Biochemist: What is the target, and where does the antibody sit?

Structural biologist: It is a DUF1259 domain-containing protein from Bacillaceae, possibly just one domain of it. The site combines a helical face, a strand and nearby loops. Structures are computed rather than measured, and every statement about binding rests on a predicted interface score.

Biochemist: Here are the sequences, numbered sequentially along each chain.

Target: MPRDIEVAVQGRPFKSETDMEIHFEAFHEDGTALNHAEIVLLPDEIPAFTLALGKNDIPISALHNHWLSAEPPIKYLHVQTVEKPESFAKRLAEALKVLRT

Starting Fv: VH: EVQLLESGPGLVKPSQTLSLTCTVSGGLDLSDVFIGSWIRQHPGKGLEWIGYIITLVPTKYNPSLKSRVAMSVDTSKNQFSLTLSSVTAADTAVYYCARISFDMLASDIWGQGTLVTVSS VL: DIQMTQSPSSLSASVGDRVTIACRASQSVGNQLNWYQQKPGKAPKLLIYAASKLHSGVPSRFSGSGSGTDFTLTISSVRPEDFATYFCQQNYKGLYTFGQGTKVDIK

The first mutant combines heavy D29S, L56G and D103E. How does it fare?

Structural biologist: It is predicted to bind better and becomes the running best. Heavy position 29 stays off the target, while Glu103 lands near the like charge of target Glu86. Heavy Gly56 grazes target Met1, Ala93 and Leu96, where leucine had no steady contact, and heavy Val57 gains packing against Ala93. Losing bulk may let the loop settle closer, though no mutation is isolated.

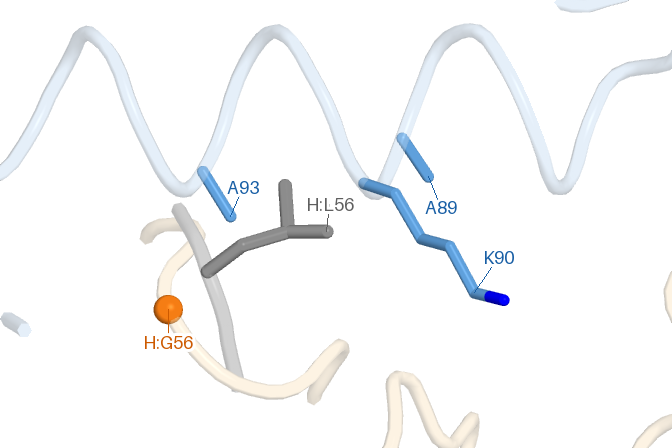
Heavy L56G near target Ala89, Lys90 and Ala93, with the old side chain gray, the new orange and target residues blue. In every panel, a dashed line is a polar contact in that particular model; the text counts only contacts that most of the models share.

Biochemist: What about heavy V57M, K60S and F102L?

Structural biologist: They come out far behind in the prediction, with no reliable pose. In the running best, heavy Val57 packs against target Met20, Ala93 and Leu96, Lys60 pairs with target Glu21, and Phe102 rests on the helix. Any of these changes could be responsible.

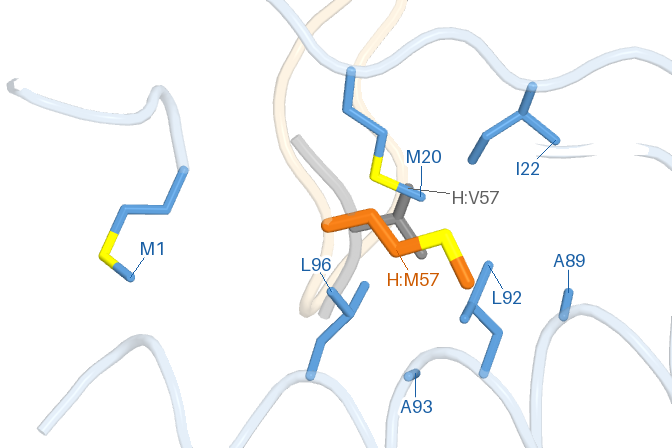
Heavy V57M beside target Met20, Ile22, Ala93 and Leu96.

Biochemist: And reverting with heavy E103D?

Structural biologist: That is predicted to be neutral. Aspartate trades the proximity to target Glu86 for a faint touch on Phe27. The earlier gain therefore probably came from the other mutations.

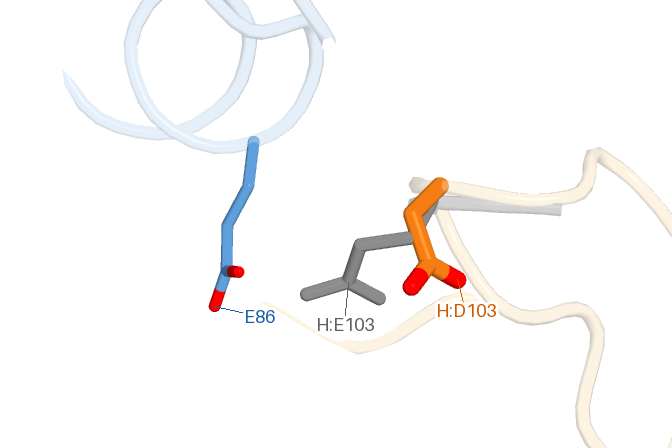
Heavy E103D near target Glu86.

Biochemist: Heavy F102N?

Structural biologist: It is predicted to be strongly deleterious, and no dependable pose emerges. The ring lay against target Pro85, Glu86 and Ala89, a surface that small, polar asparagine presumably cannot cover.

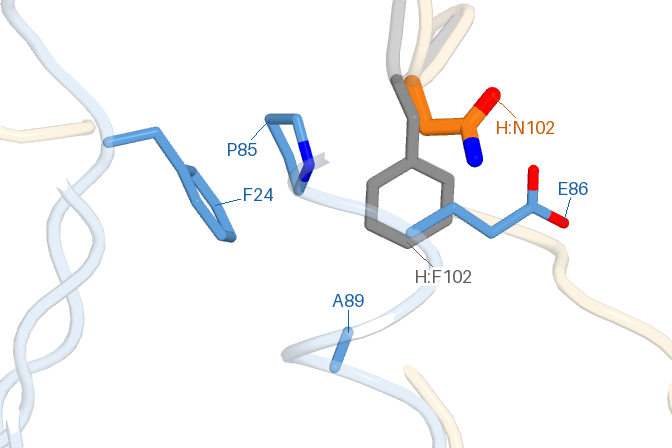
Heavy F102N laid onto the earlier pose, with target Phe24, Pro85, Glu86 and Ala89.

Biochemist: How does heavy P58A do?

Structural biologist: It is far superior by the score and is carried forward. Proline packed against target Met20, which alanine only brushes. But heavy Val57 gains a backbone-to-backbone hydrogen bond with target Met1, and heavy Phe102 picks up target Phe24. Removing proline's constraint may let CDR-H2 fit better.

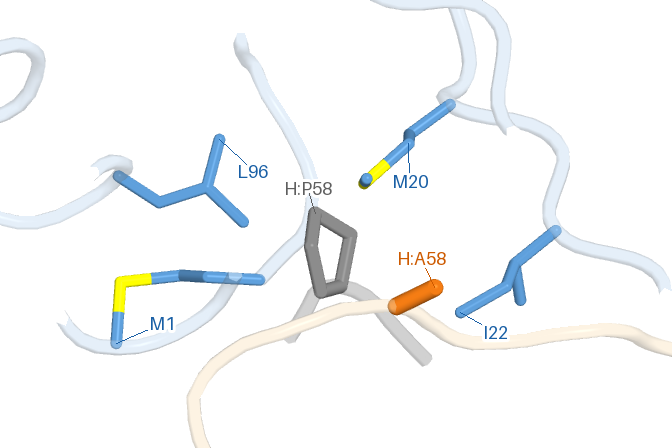
Heavy P58A among target Met1, Met20, Ile22 and Leu96.

Biochemist: Heavy I54F and T59G, with light Q32N?

Structural biologist: This mutant is predicted to bind much worse. Heavy Ile54 lay against target Ile22 and Phe24; phenylalanine keeps Ile22 and reaches Met20, Ala89 and Leu96. Heavy Gly59 gives up threonine's packing on target Pro2, and light position 32 stays marginal. The pose shifts, and despite new contacts elsewhere, heavy Val57 loses its hydrogen bond and much of its packing. The larger ring may displace the loop.

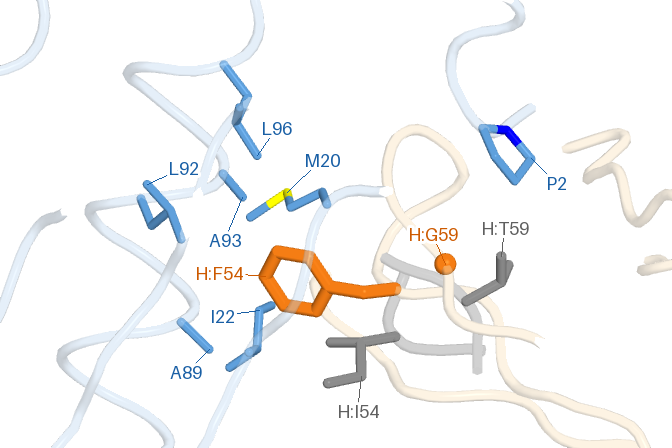
Heavy I54F and T59G with target Pro2, Met20, Ile22, Ala89 and Leu96.

Biochemist: Heavy S107A, in CDR-H3?

Structural biologist: The prediction is essentially unchanged. Neither residue holds a contact with the target, although light Tyr92 gains packing against target Glu25.

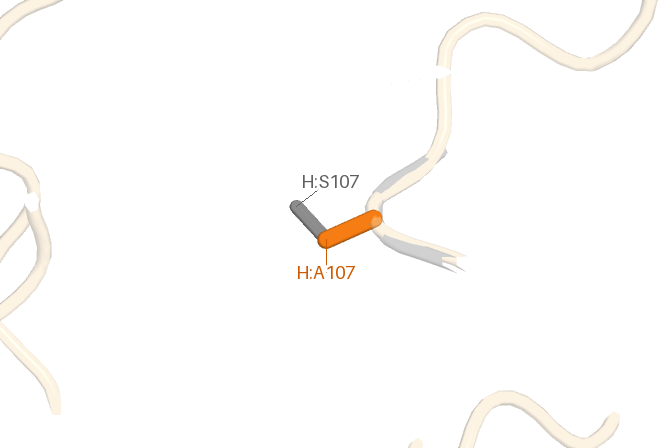
Heavy S107A, with no target residue close enough to draw.

Biochemist: Does light Y96R make a difference?

Structural biologist: It comes out level. Neither tyrosine nor arginine at this CDR-L3 position engages the target, so the new charge finds no partner there.

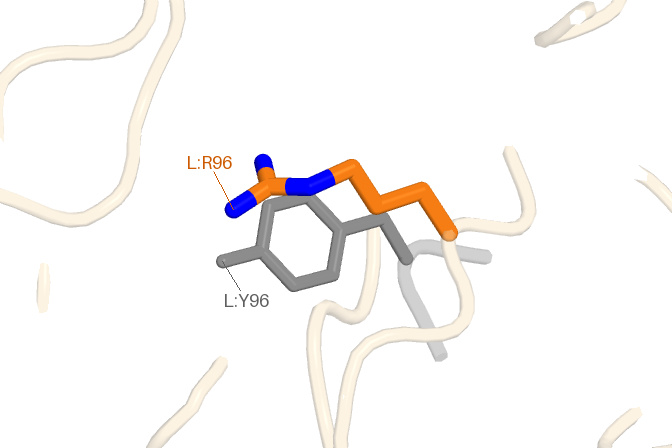
Light Y96R, with no target residue within drawing range.

Biochemist: And heavy G36L?

Structural biologist: Predicted binding stays about the same. This CDR-H1 position lacks steady target contact before and after.

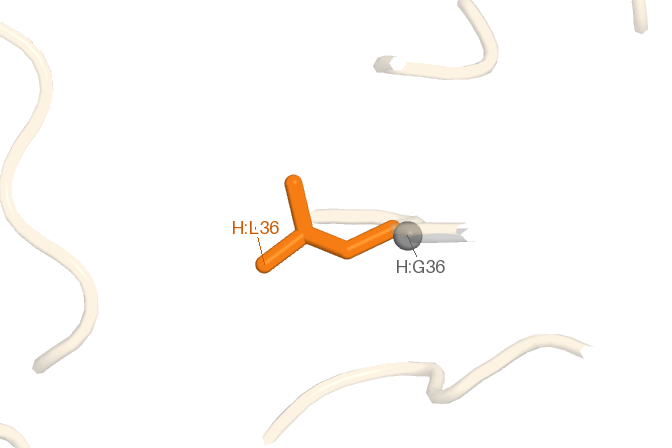
Heavy G36L, with no target residue near enough to show.

Biochemist: Heavy G56L and V57F, plus light K93N?

Structural biologist: The combination is far inferior by the score and yields no trustworthy pose. Light Lys93 only skimmed target His23, whereas heavy Gly56 and Val57 sat against target Met1, Ala93 and Leu96. Crowding there is a plausible cause, but it is not isolated.

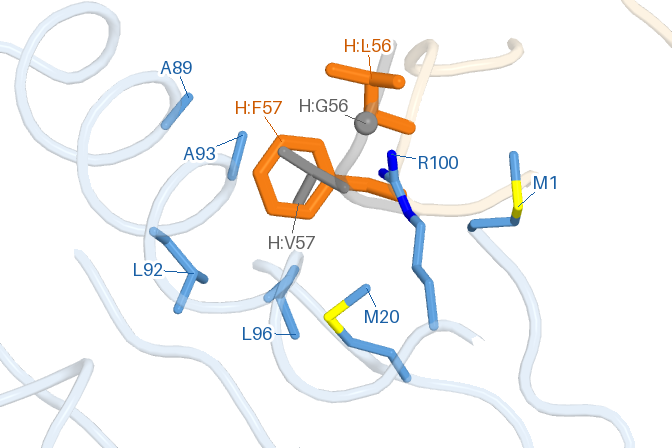
Heavy V57F and G56L near target Met1, Met20, Ala93 and Leu96.

Biochemist: What does heavy F102I do?

Structural biologist: It falls far behind in the prediction. Isoleucine still meets target Phe24, Pro85 and Glu86 but misses Ala89, and heavy Ile54 loses target Phe24. Together with the asparagine result, this suggests that the broad, flat ring matters beyond its hydrophobicity.

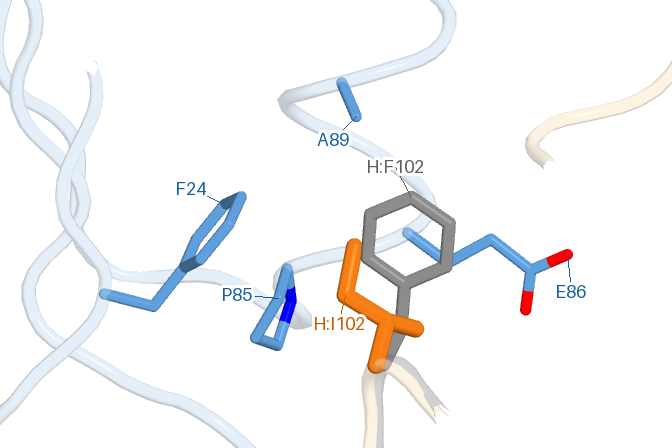
Heavy F102I against target Phe24, Pro85, Glu86 and Ala89.

Biochemist: Heavy F34N with light N91H and Y96R?

Structural biologist: They are predicted to be beneficial and give the new running best. None of these positions steadily touches the target, before or after, so the contacts offer no explanation. Light Y96R alone was neutral, which points to the other mutations or the combination.

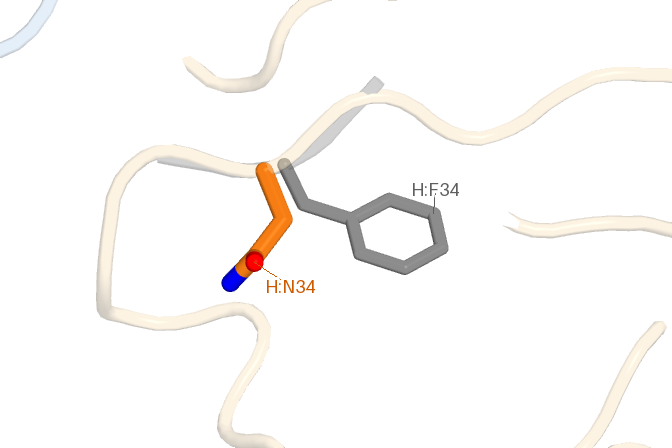
Heavy F34N, with no target residue close enough to draw.

Biochemist: Heavy Y52S?

Structural biologist: It is predicted to be neutral. Tyrosine only grazed target Ile22; serine loses that touch, while heavy Ile54 gains packing there. This ring seems dispensable.

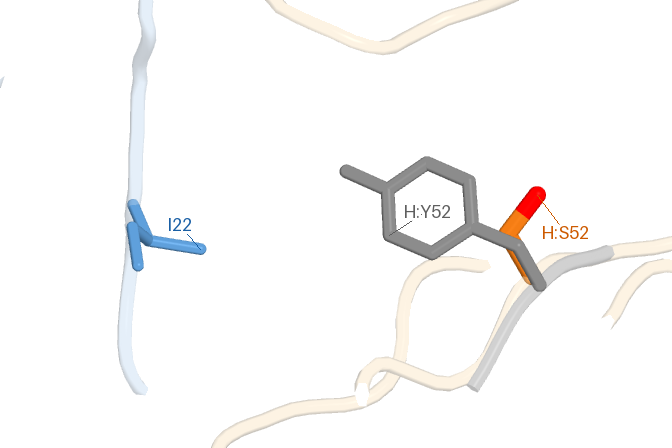
Heavy Y52S near target Ile22.

Biochemist: How about heavy V33I, Y52F and G56N?

Structural biologist: That mutant is predicted to bind worse. Heavy Ile33 packs against target Ala89 and Lys90 as valine did, Phe52 drops the faint contact with target Ile22, and Asn56 skims the same residues as glycine. Such similar contacts leave the cause unclear.

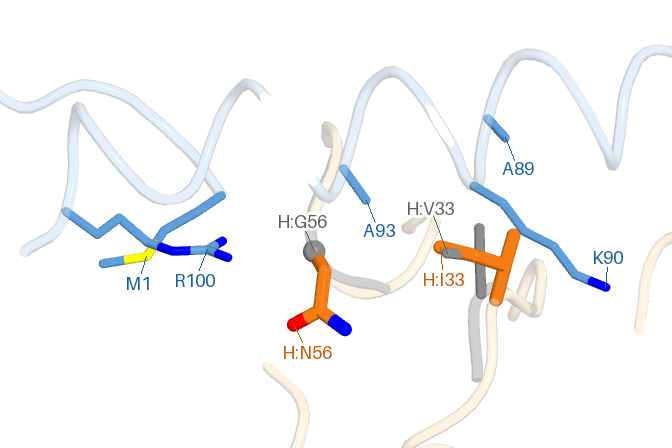
Heavy V33I and G56N near target Met1, Ala89, Lys90 and Ala93.

Biochemist: Heavy E103S with light N31T and Q32N?

Structural biologist: They come out even with the running best. Serine removes the like charge near target Glu86, light position 31 stays clear of the target, and light position 32 loses a slight touch on target Glu25. That charge pairing seems to cost little.

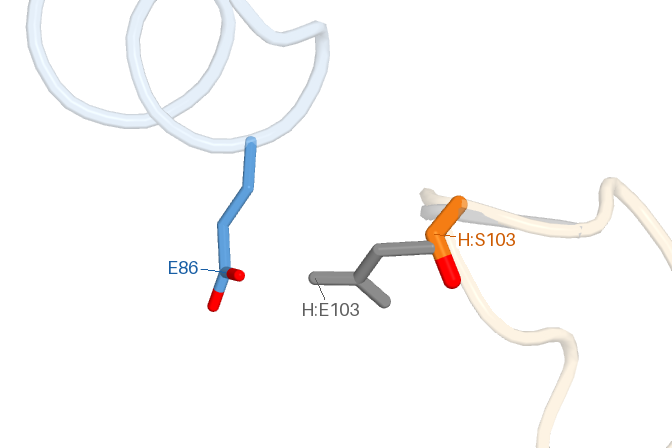
Heavy E103S near target Glu86.

Biochemist: And heavy G56T?

Structural biologist: It is predicted to be strongly deleterious. Threonine grazes target Met1, Ala93 and Leu96 just as glycine did, while heavy Ile54 moves from target Phe24 to Ile22. The loop may need glycine's small size or backbone freedom, which also fits the mutants carrying leucine or asparagine here.

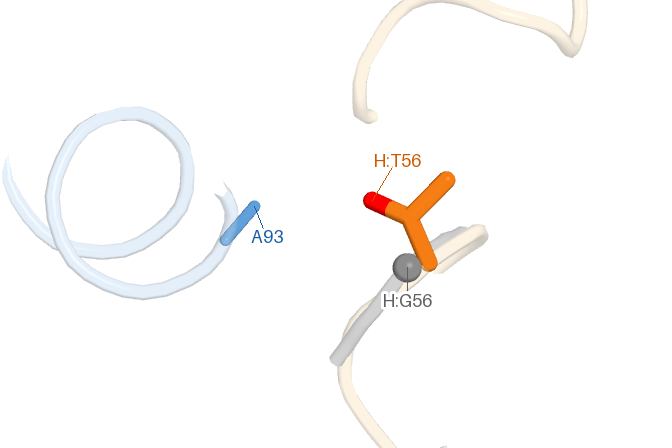
Heavy G56T beside target Ala93.

Biochemist: Heavy K60N?

Structural biologist: It is inferior by the score. Lysine formed a salt bridge with target Glu21, and shorter, uncharged asparagine makes no steady contact. A new hydrogen bond between light Lys93 and target His23 apparently does not compensate.

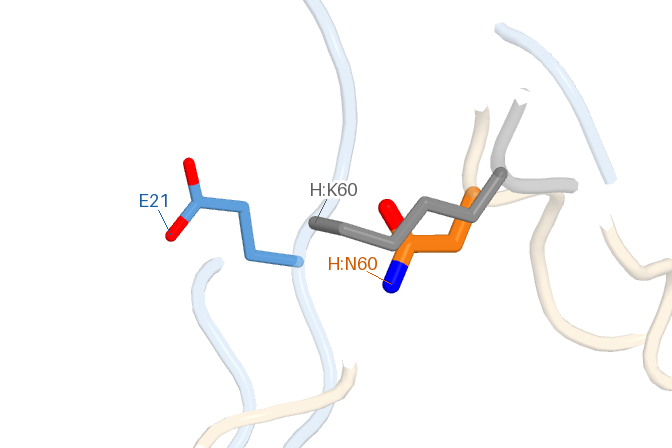
Heavy K60N near target Glu21.

Biochemist: Which design is best overall?

Structural biologist: The one with heavy D29S, F34N, L56G, P58A and D103E, plus light N91H and Y96R. Its modelled interface is confident, and it is predicted to bind far better than the start.

Final Fv: VH: EVQLLESGPGLVKPSQTLSLTCTVSGGLSLSDVNIGSWIRQHPGKGLEWIGYIITGVATKYNPSLKSRVAMSVDTSKNQFSLTLSSVTAADTAVYYCARISFEMLASDIWGQGTLVTVSS VL: DIQMTQSPSSLSASVGDRVTIACRASQSVGNQLNWYQQKPGKAPKLLIYAASKLHSGVPSRFSGSGSGTDFTLTISSVRPEDFATYFCQQHYKGLRTFGQGTKVDIK

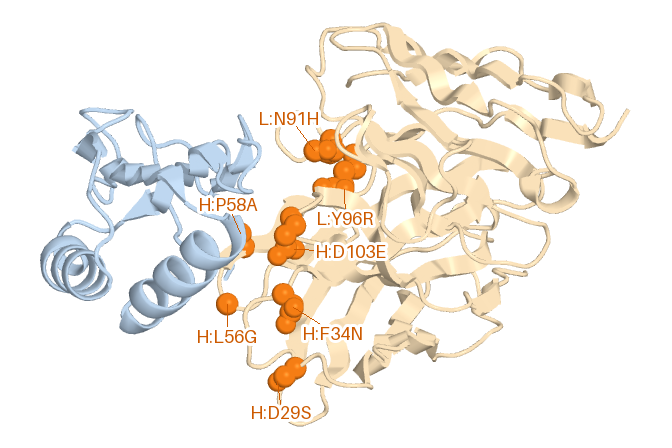
The final complex, with the target pale blue, the binder pale orange and side chains that differ from the start as orange spheres.

Biochemist: So what does this target want from a binder?

Structural biologist: The predictions favor a hydrophobic interface carried mainly by the heavy chain. Heavy Phe102 supplies an aromatic ring over target Phe24, Pro85, Glu86 and Ala89. Compact heavy Val57 meets target Met20, Ala93 and Leu96 and hydrogen-bonds to Met1, with glycine favored before it and alanine after. Heavy Val33 covers target Ala89 and Lys90, while heavy Ile54 and Leu105 lie against target Phe24.

Lysines suit the target's acidic residues: heavy Lys60 pairs with Glu21, heavy Lys66 with Asp19 and light Lys53 with Glu29, though only heavy Lys60 is probed. Heavy positions 52 and 103 appear tolerant. The predictions argue against replacing the ring at heavy 102, adding a side chain at heavy 56 or removing the charge at heavy 60. Bulkier residues at heavy 54 and 57 also look risky, although that evidence comes only from combined mutations.